Antibody variants against a HigB family toxin

The target was a type II toxin-antitoxin system HigB family toxin from Duganella: MRLVSLKVLKDFCSRRPDASGSVRQWAQRIDSITPGNFSELRSFFGSVDHISPFTVFNLGGNKFRLIATVHYASGAVFIRWMLTHAEYDKWTRRYLQGKIKK

The starting antibody Fv, with heavy (H:) and light (L:) chains numbered sequentially and target residues left unprefixed, was: VH: QVQLQQSGAELARPGASVKLSCKASGYDFTSYYLQWLKQRPGQGLEWIGAINPGNGQTKFTQKFKDKATLTADKSSTTAYMQLSSLASEDSAVYYCARRHSAFGTLQYWGQGTTLTVSS VL: QAVVTQESALTTSPGETVTLTCRSSTGFDDLLSTANWVQEKPDHLFTGLIGGMEQRAPGVPARFSGSLIGDKAALIITGAQTEDEAIYFCALSPNGIYVFGGGTKLTVL

The predicted pose of the binder on its target:
């Protein structure tokens, strides 16, 4: 699938260099695969959640969360957030409060 | 096992078209891009483009966007590349290949198809 | 449009360490603008060696390694063997496309 907004990942890896290996591996996998739906996408990753309209990937074991919107028809992945586990807990609370721009 | 089996050698005249095939087996054909490459004698590899076999979407190097047409048939798990308006510079060996999903290498290669364009 | 440049030929001996280099006009990094290395042996036998700058493909011998050295991608063969005589292609692989270099012919004597 095509990756959009790669700056989000570059900026995160600058402040968290320990994420670089898992981000690289994630990007290599996305670049290689052509899933047509969430079920197929999930089959390529150990843990992926759908939190409408977002898809949430676990990176670095459980250390990091990559949040994207995945457009299966166009084959594009729009990277929205790259978060630590603690930042994701805060993001989840804001999501449930309707405070996350979709 | 992942296998890519390509069609046999082709002879063509300048200005003609040719359609090359790549039969895939041993994996879910619609779940991975299929890549196409060109190798001319005494020159390096050129990446032509790729196809998503699930939806037919393609991407190309600018040089090949008007030369090559990529298609895929899900039922036969076969990808095709049509080359149009053939010229002497189109004489080459053409490969299909697939990336390894975990490592991003072009790990799986067809045996190649030789195209000769002669007047 | 990126241009990828490699040595045209290198000669080494069995047991020696040899380094093949690869330069891109748009640059390499160790995150998203990474190198891929492909080996061509006689009769058009292609094998993917390295992806994502440093990651060996399954079944590739441990004597092959990839790294970013300064502004260049490098393929390092630690203890070259006679069967390593081949052509080695470097590619810049941004966002799932490929830009190949001209290839390096490695001779092992």
């Amino acid at each position: 699938m095509r990756l959009v907004s790669l700056k989000v990942l570059k900026d995160f890896c600058s402040r968290r260099p320990d994420a670089s290996g898992s981000v690289r591996q994630w990007a290599q996998r996305i670049d290689s695969i052509t899933p047509g739906n969430f079920s197929e996408l999930r089959s390529f990753f150990g843990s992926v959640d759908h939190i409408s309209p977002f898809t949430v990937f676990n990176l670095g074991g459980n250390k990091f969360r990559l949040i994207a919107t995945v457009h299966y028809a166009s084959g594009a992945v729009f990277i929205r957030w790259m978060l630590t586990h603690a930042e994701y807990d805060k993001w989840t609370r804001r999501y449930l409060q309707g405070k996350i721009k979709k | 096992q992942v296998q890519l089996q390509q069609s046999g050698a082709e002879l063509a005249r300048p200005g003609a078209s040719v359609k090359l095939s790549c039969k895939a087996s041993g994996y879910d054909f619609t779940s991975y891009y299929l890549q196409w490459l060109k190798q001319r004698p005494g020159q390096g590899l050129e990446w032509i483009g790729a196809i998503n076999p699930g939806n037919g979407q393609t991407k190309f190097t600018q040089k090949f966007k008007d030369k090559a047409t990529l298609t895929a048939d899900k039922s036969s798990t076969t990808a095709y590349m049509q080359l149009s308006s053939l010229a002497s510079e189109d004489s080459a060996v053409y490969y299909c290949a697939r990336r390894h999903s975990a490592f991003g290498t072009l790990q799986y290669w067809g045996q190649g198809t030789t195209l000769t364009v002669s007047s | 449009q990126a241009v990828v440049t490699q040595e045209s030929a290198l000669t080494t001996s069995p047991g020696e360490t040899v380094t093949l280099t690869c330069r891109s006009s748009t640059g390499f990094d160790d995150l998203l603008s990474t190198a891929n290395w492909v080996q061509e042996k006689p009769d058009h036998l292609f094998t993917g060696l390295i992806g994502g700058m440093e990651q060996r493909a399954p079944g590739v011998p441990a004597r092959f390694s990839g790294s970013l050295i300064g502004d260049k991608a490098a393929l390092i063969i630690t203890g070259a063997q006679t069967e390593d005589e081949a052509i080695y292609f470097c590619a810049l692989s941004p966002n799932g496309i490929y830009v190949f270099g001209g290839g390096t012919k490695l001779t092992v004597l």

All structures and binding outcomes here were computed, not measured.

The first variant combined H:Y32T, L:N95R and L:G96D. The tyrosine had rested on I33 and F44, while the light-chain pair hydrogen-bonded to L3 and D31. Computed binding fell sharply. Threonine lost both hydrophobic contacts, neighboring H:Y33 let go of S32, and the new aspartate lay against acidic D31, all plausible costs.

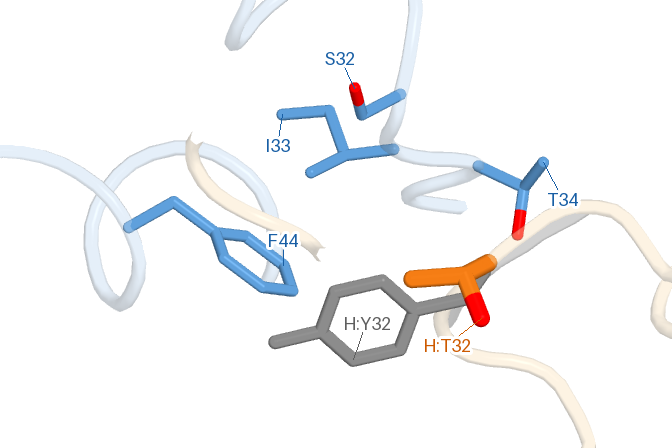
H:Y32T beside I33, T34 and F44, with the old side chain gray, the new one orange and target residues blue. Here and below, any dashes link polar atoms that lie close in one sampled model; some don't hold up in repeat predictions, and the text doesn't count them.

H:Y33S, H:R99K and H:G104D changed a tyrosine covering M1, D31, S32 and T34, an arginine bonded to S32, and a glycine grazing Q28. The predicted loss was large. No reliable binding arrangement emerged, leaving the cause uncertain.

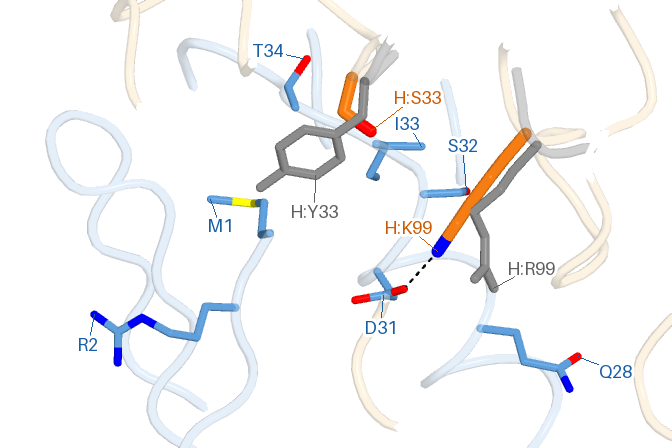
H:Y33S and H:R99K with D31, S32 and T34.

H:Y33D replaced the same tyrosine, alongside L:L31I, at a leucine touching K10, C13, S20 and V23, and L:T34K, near R24 and Q28. Predicted affinity was far lower. The complex again could not be placed confidently, though aspartate near D31 and lysine near R24 might both have been repelled.

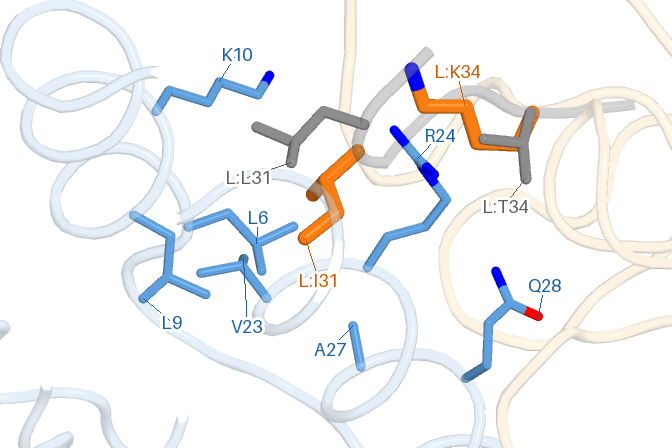
L:L31I and L:T34K, laid onto the earlier design's pose, with K10, V23, R24 and Q28.

Next came H:S31T, L:L31N and L:G52R. The serine touched T34 and F44, the leucine lay on its helical patch, and the glycine brushed R24 and Q28. The set was predicted to be severely damaging. Threonine preserved the serine's contacts, so likelier causes were polar asparagine abandoning the leucine's packing and arginine pressing against positive R24.

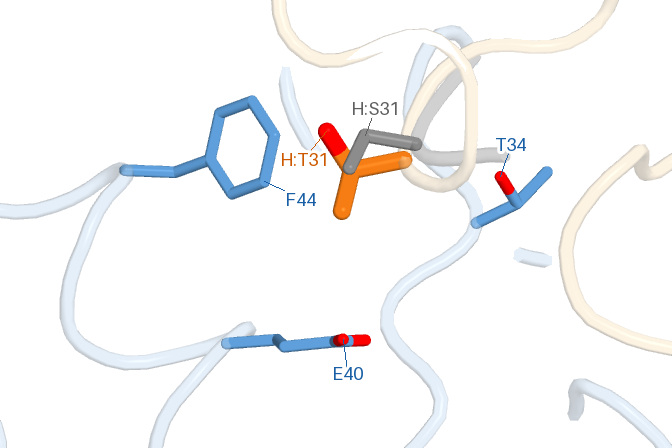
H:S31T with T34, E40 and F44.

H:S31G, H:R99L and L:M53N altered that serine, the arginine bonded to S32, and a methionine without steady contact. Computed binding hardly moved. Glycine lost F44 but kept the backbone hydrogen bonds to T34, and leucine still leaned on S32, suggesting that neither original side chain was essential. The starting design was retained.

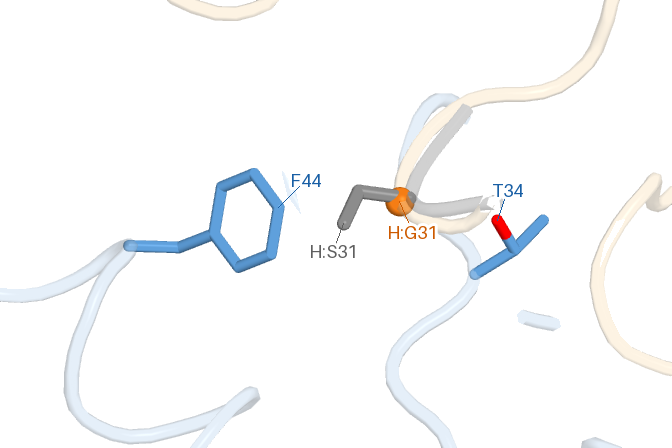
H:S31G with T34 and F44.

H:P53A, L:G52D and L:N95L replaced a proline skimming T34, the glycine near R24, and the asparagine bonded to the L3 backbone. This variant was less likely to bind, by the model. Leucine reached L3, L6, A27, Q28 and D31, but hydrogen bonds were lost there and from H:Y33 to S32, perhaps outweighing the added packing.

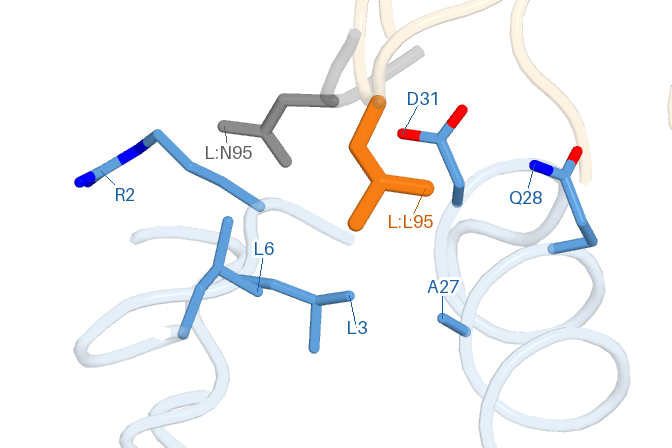
L:N95L with L3, L6, A27, Q28 and D31.

H:S101F, L:L31I and L:S93R changed a serine barely reaching Q28, R29 and S32, the leucine on K10 and V23, and a serine with no steady partner. Predicted affinity was higher, making this the best design so far. Phenylalanine settled against R29, I33, F44 and F45, isoleucine packed on L9, K10 and V23, and arginine formed a salt bridge with D31. Covering hydrophobic surface and pairing charges could both have helped.

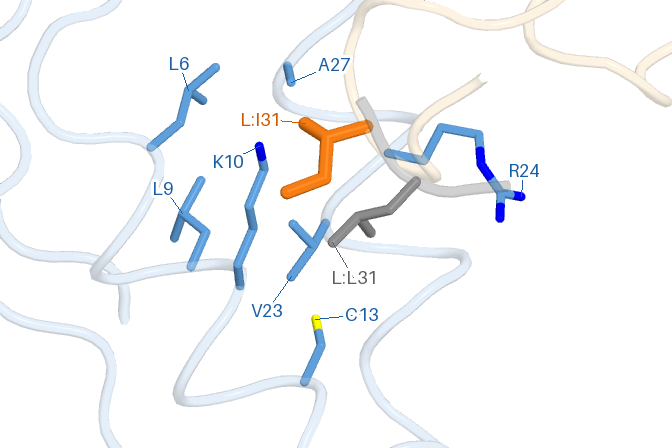
L:L31I with L9, K10, C13 and V23.

On this new base, H:N52I, H:G104P and L:G52H replaced an asparagine resting on T34 and two glycines at the edge of Q28. Computed binding dropped steeply. No dependable complex was available to explain why, although proline may have distorted the CDR-H3 loop.

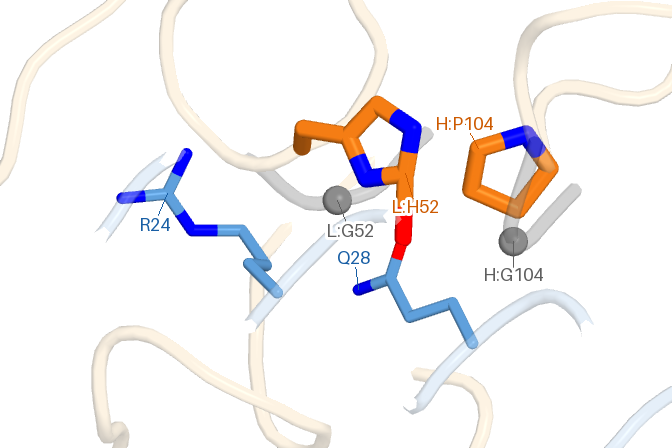
L:G52H and H:G104P with R24 and Q28.

H:Y32F, H:G54R and L:P94S changed the tyrosine on I33 and F44 and two residues lacking steady contact. The combination was predicted to be advantageous and became the best design so far. Phenylalanine kept the tyrosine's contacts without its hydroxyl, and the serine remained unengaged. Arginine bonded to the T34 backbone, packed on P35 and G36, and paired with E40, possibly helping by widening the interface.

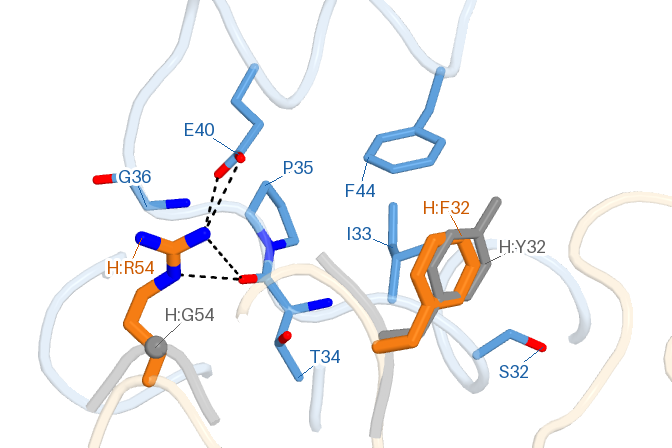
H:Y32F and H:G54R with I33, T34, P35, E40 and F44.

H:F32H, H:A102I and L:L32V replaced that phenylalanine, an alanine grazing R29, and a leucine against L3, L6 and A27. Predicted affinity was about level, and the swaps were not kept. Histidine held F44 without I33, and valine held only L6. New backbone hydrogen bonds to Q28 and R24 may have compensated.

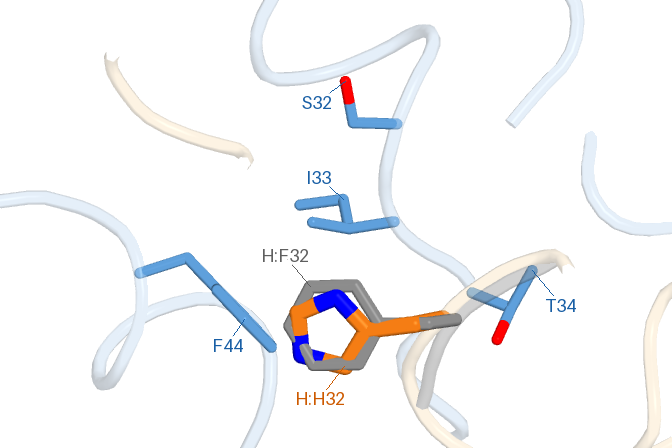
H:F32H with I33, T34 and F44.

H:R54S, H:A102S and H:G104S put serines in place of the arginine paired with E40 and two small residues near R29 and Q28. They were predicted to be tolerated, without gain, and were left behind. H:S54 lost the salt bridge but still bonded to the T34 backbone, suggesting that the charge pair was dispensable.

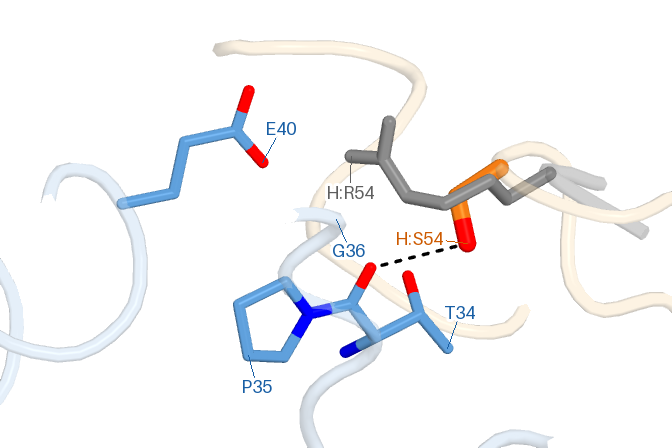
H:R54S with T34, P35, G36 and E40.

H:Y33Q, L:G51P and L:Q55T changed the tyrosine on M1, S32 and T34, a framework glycine without steady contact, and a glutamine brushing Q25 and Q28. The result was a predicted loss. Proline added a backbone bond to Q28, but H:Q33 scarcely reached T34, so the missing ring was a likely cause.

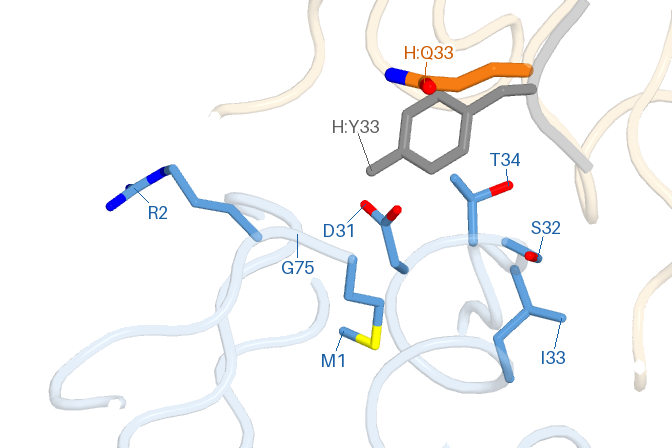
H:Y33Q with M1, S32 and T34.

H:F32L, H:Y33F and L:G52I altered the rings on I33 and F44 and on M1, S32 and T34, plus the glycine near Q28. Computed binding stayed about the same, so the best design so far stood. Leucine kept I33 and F44, phenylalanine kept S32 and T34, and isoleucine touched Q25 and Q28. Hydrophobic bulk apparently sufficed at H:32, and a ring without a hydroxyl at H:33.

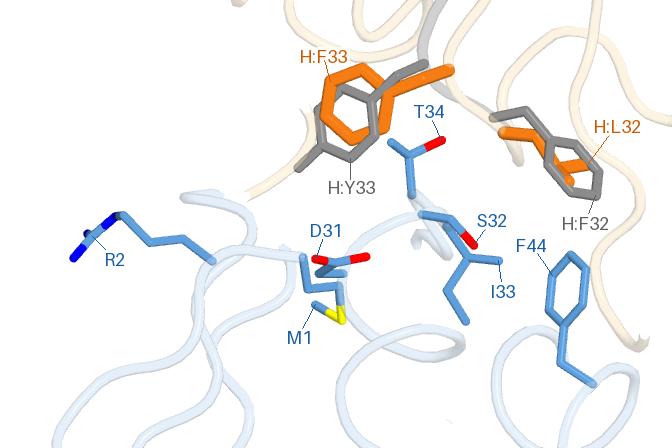
H:Y33F and H:F32L with S32, I33, T34 and F44.

H:Y33V, L:D30R and L:T34M replaced the tyrosine over S32 and T34 and two residues just touching R24. Computed binding went down. Valine barely reached the tyrosine's partners, and arginine brought like charge close to R24. Either could have outweighed methionine's new packing on R24 and Q28.

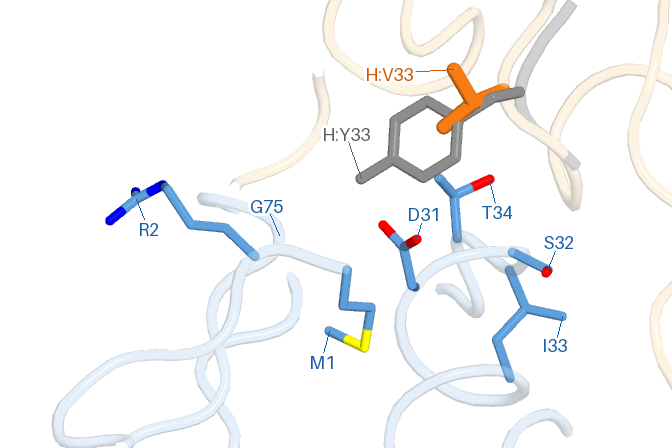
H:Y33V with M1, S32 and T34.

H:Q57E, H:R99L and H:G104V changed a glutamine bonded to the S74 backbone, the arginine engaging D31 and S32, and the glycine near Q28. A predicted gain made this the best design so far. Glutamate paired with R2, valine packed on Q28 and R29, and H:Y33 regained its backbone bond with S32. Together these seemingly outweighed the arginine's lost polar contacts.

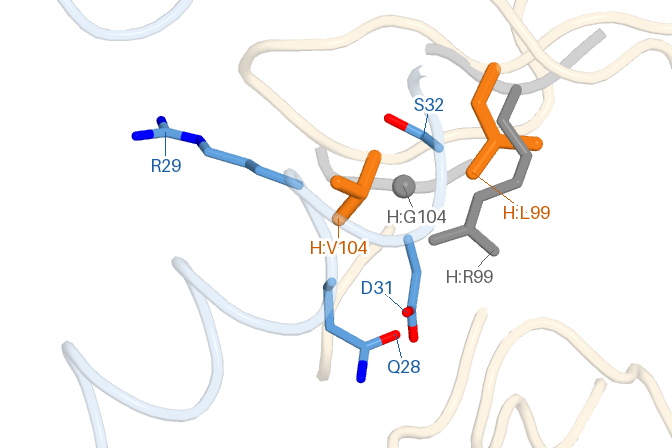
H:R99L and H:G104V with Q28, R29, D31 and S32.

H:E57L, H:F101L and L:N95Q replaced the glutamate paired with R2, the phenylalanine on R29, I33, F44 and F45, and an asparagine brushing L6 and D31. The variant was much less likely to bind, by the model. Glutamine packed on L6, but the R2 salt bridge, the F45 contact and a backbone bond from H:A102 to R29 vanished, and these losses may have added up.

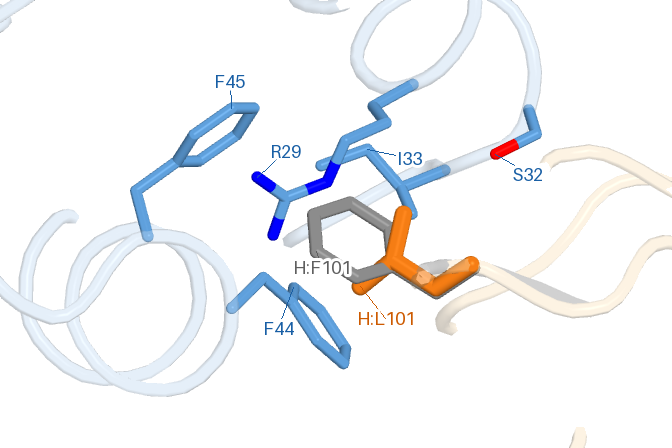
H:F101L with R29, I33, F44 and F45.

The best design overall carried H:Y32F, H:G54R, H:Q57E, H:R99L, H:S101F, H:G104V, L:L31I, L:S93R and L:P94S. It had a confidently modelled interface and far higher predicted affinity than the start: VH: QVQLQQSGAELARPGASVKLSCKASGYDFTSFYLQWLKQRPGQGLEWIGAINPRNGETKFTQKFKDKATLTADKSSTTAYMQLSSLASEDSAVYYCARLHFAFVTLQYWGQGTTLTVSS VL: QAVVTQESALTTSPGETVTLTCRSSTGFDDILSTANWVQEKPDHLFTGLIGGMEQRAPGVPARFSGSLIGDKAALIITGAQTEDEAIYFCALRSNGIYVFGGGTKLTVL

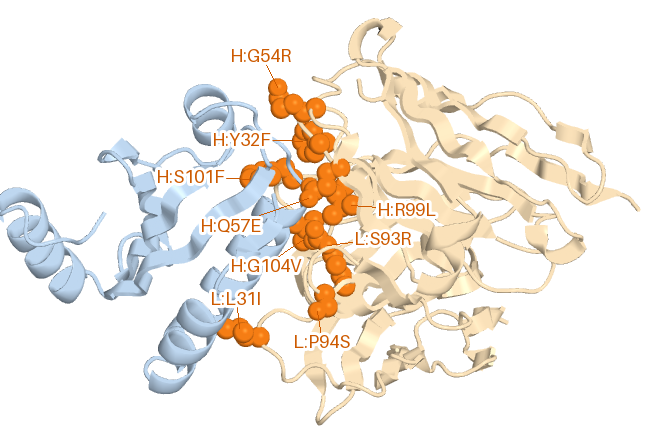
The whole final complex, with the target pale blue, the binder pale orange and the changed side chains as orange spheres.

The predictions favored an interface centered on the target's D31 to T34 stretch and nearby F44. That meant backbone hydrogen bonds from H:30 to H:33, an aromatic ring at H:33, a ring or leucine at H:32, and phenylalanine at H:101 reaching I33, F44 and F45. Along the target's helices, they favored leucine or isoleucine at L:31 against K10 and V23, and valine at H:104 against Q28 and R29. Glutamate at H:57 suited R2, while arginine at L:93 ended up hydrogen-bonded to Q28. H:54 accepted either arginine or serine bonded to the T34 backbone.

The predictions disfavored variants with a nonaromatic H:33, threonine at H:32, asparagine at L:31, a replacement for L:N95, or added positive charge near R24 or negative charge near D31. Because swaps always came in threes, each of these preferences remained an inference.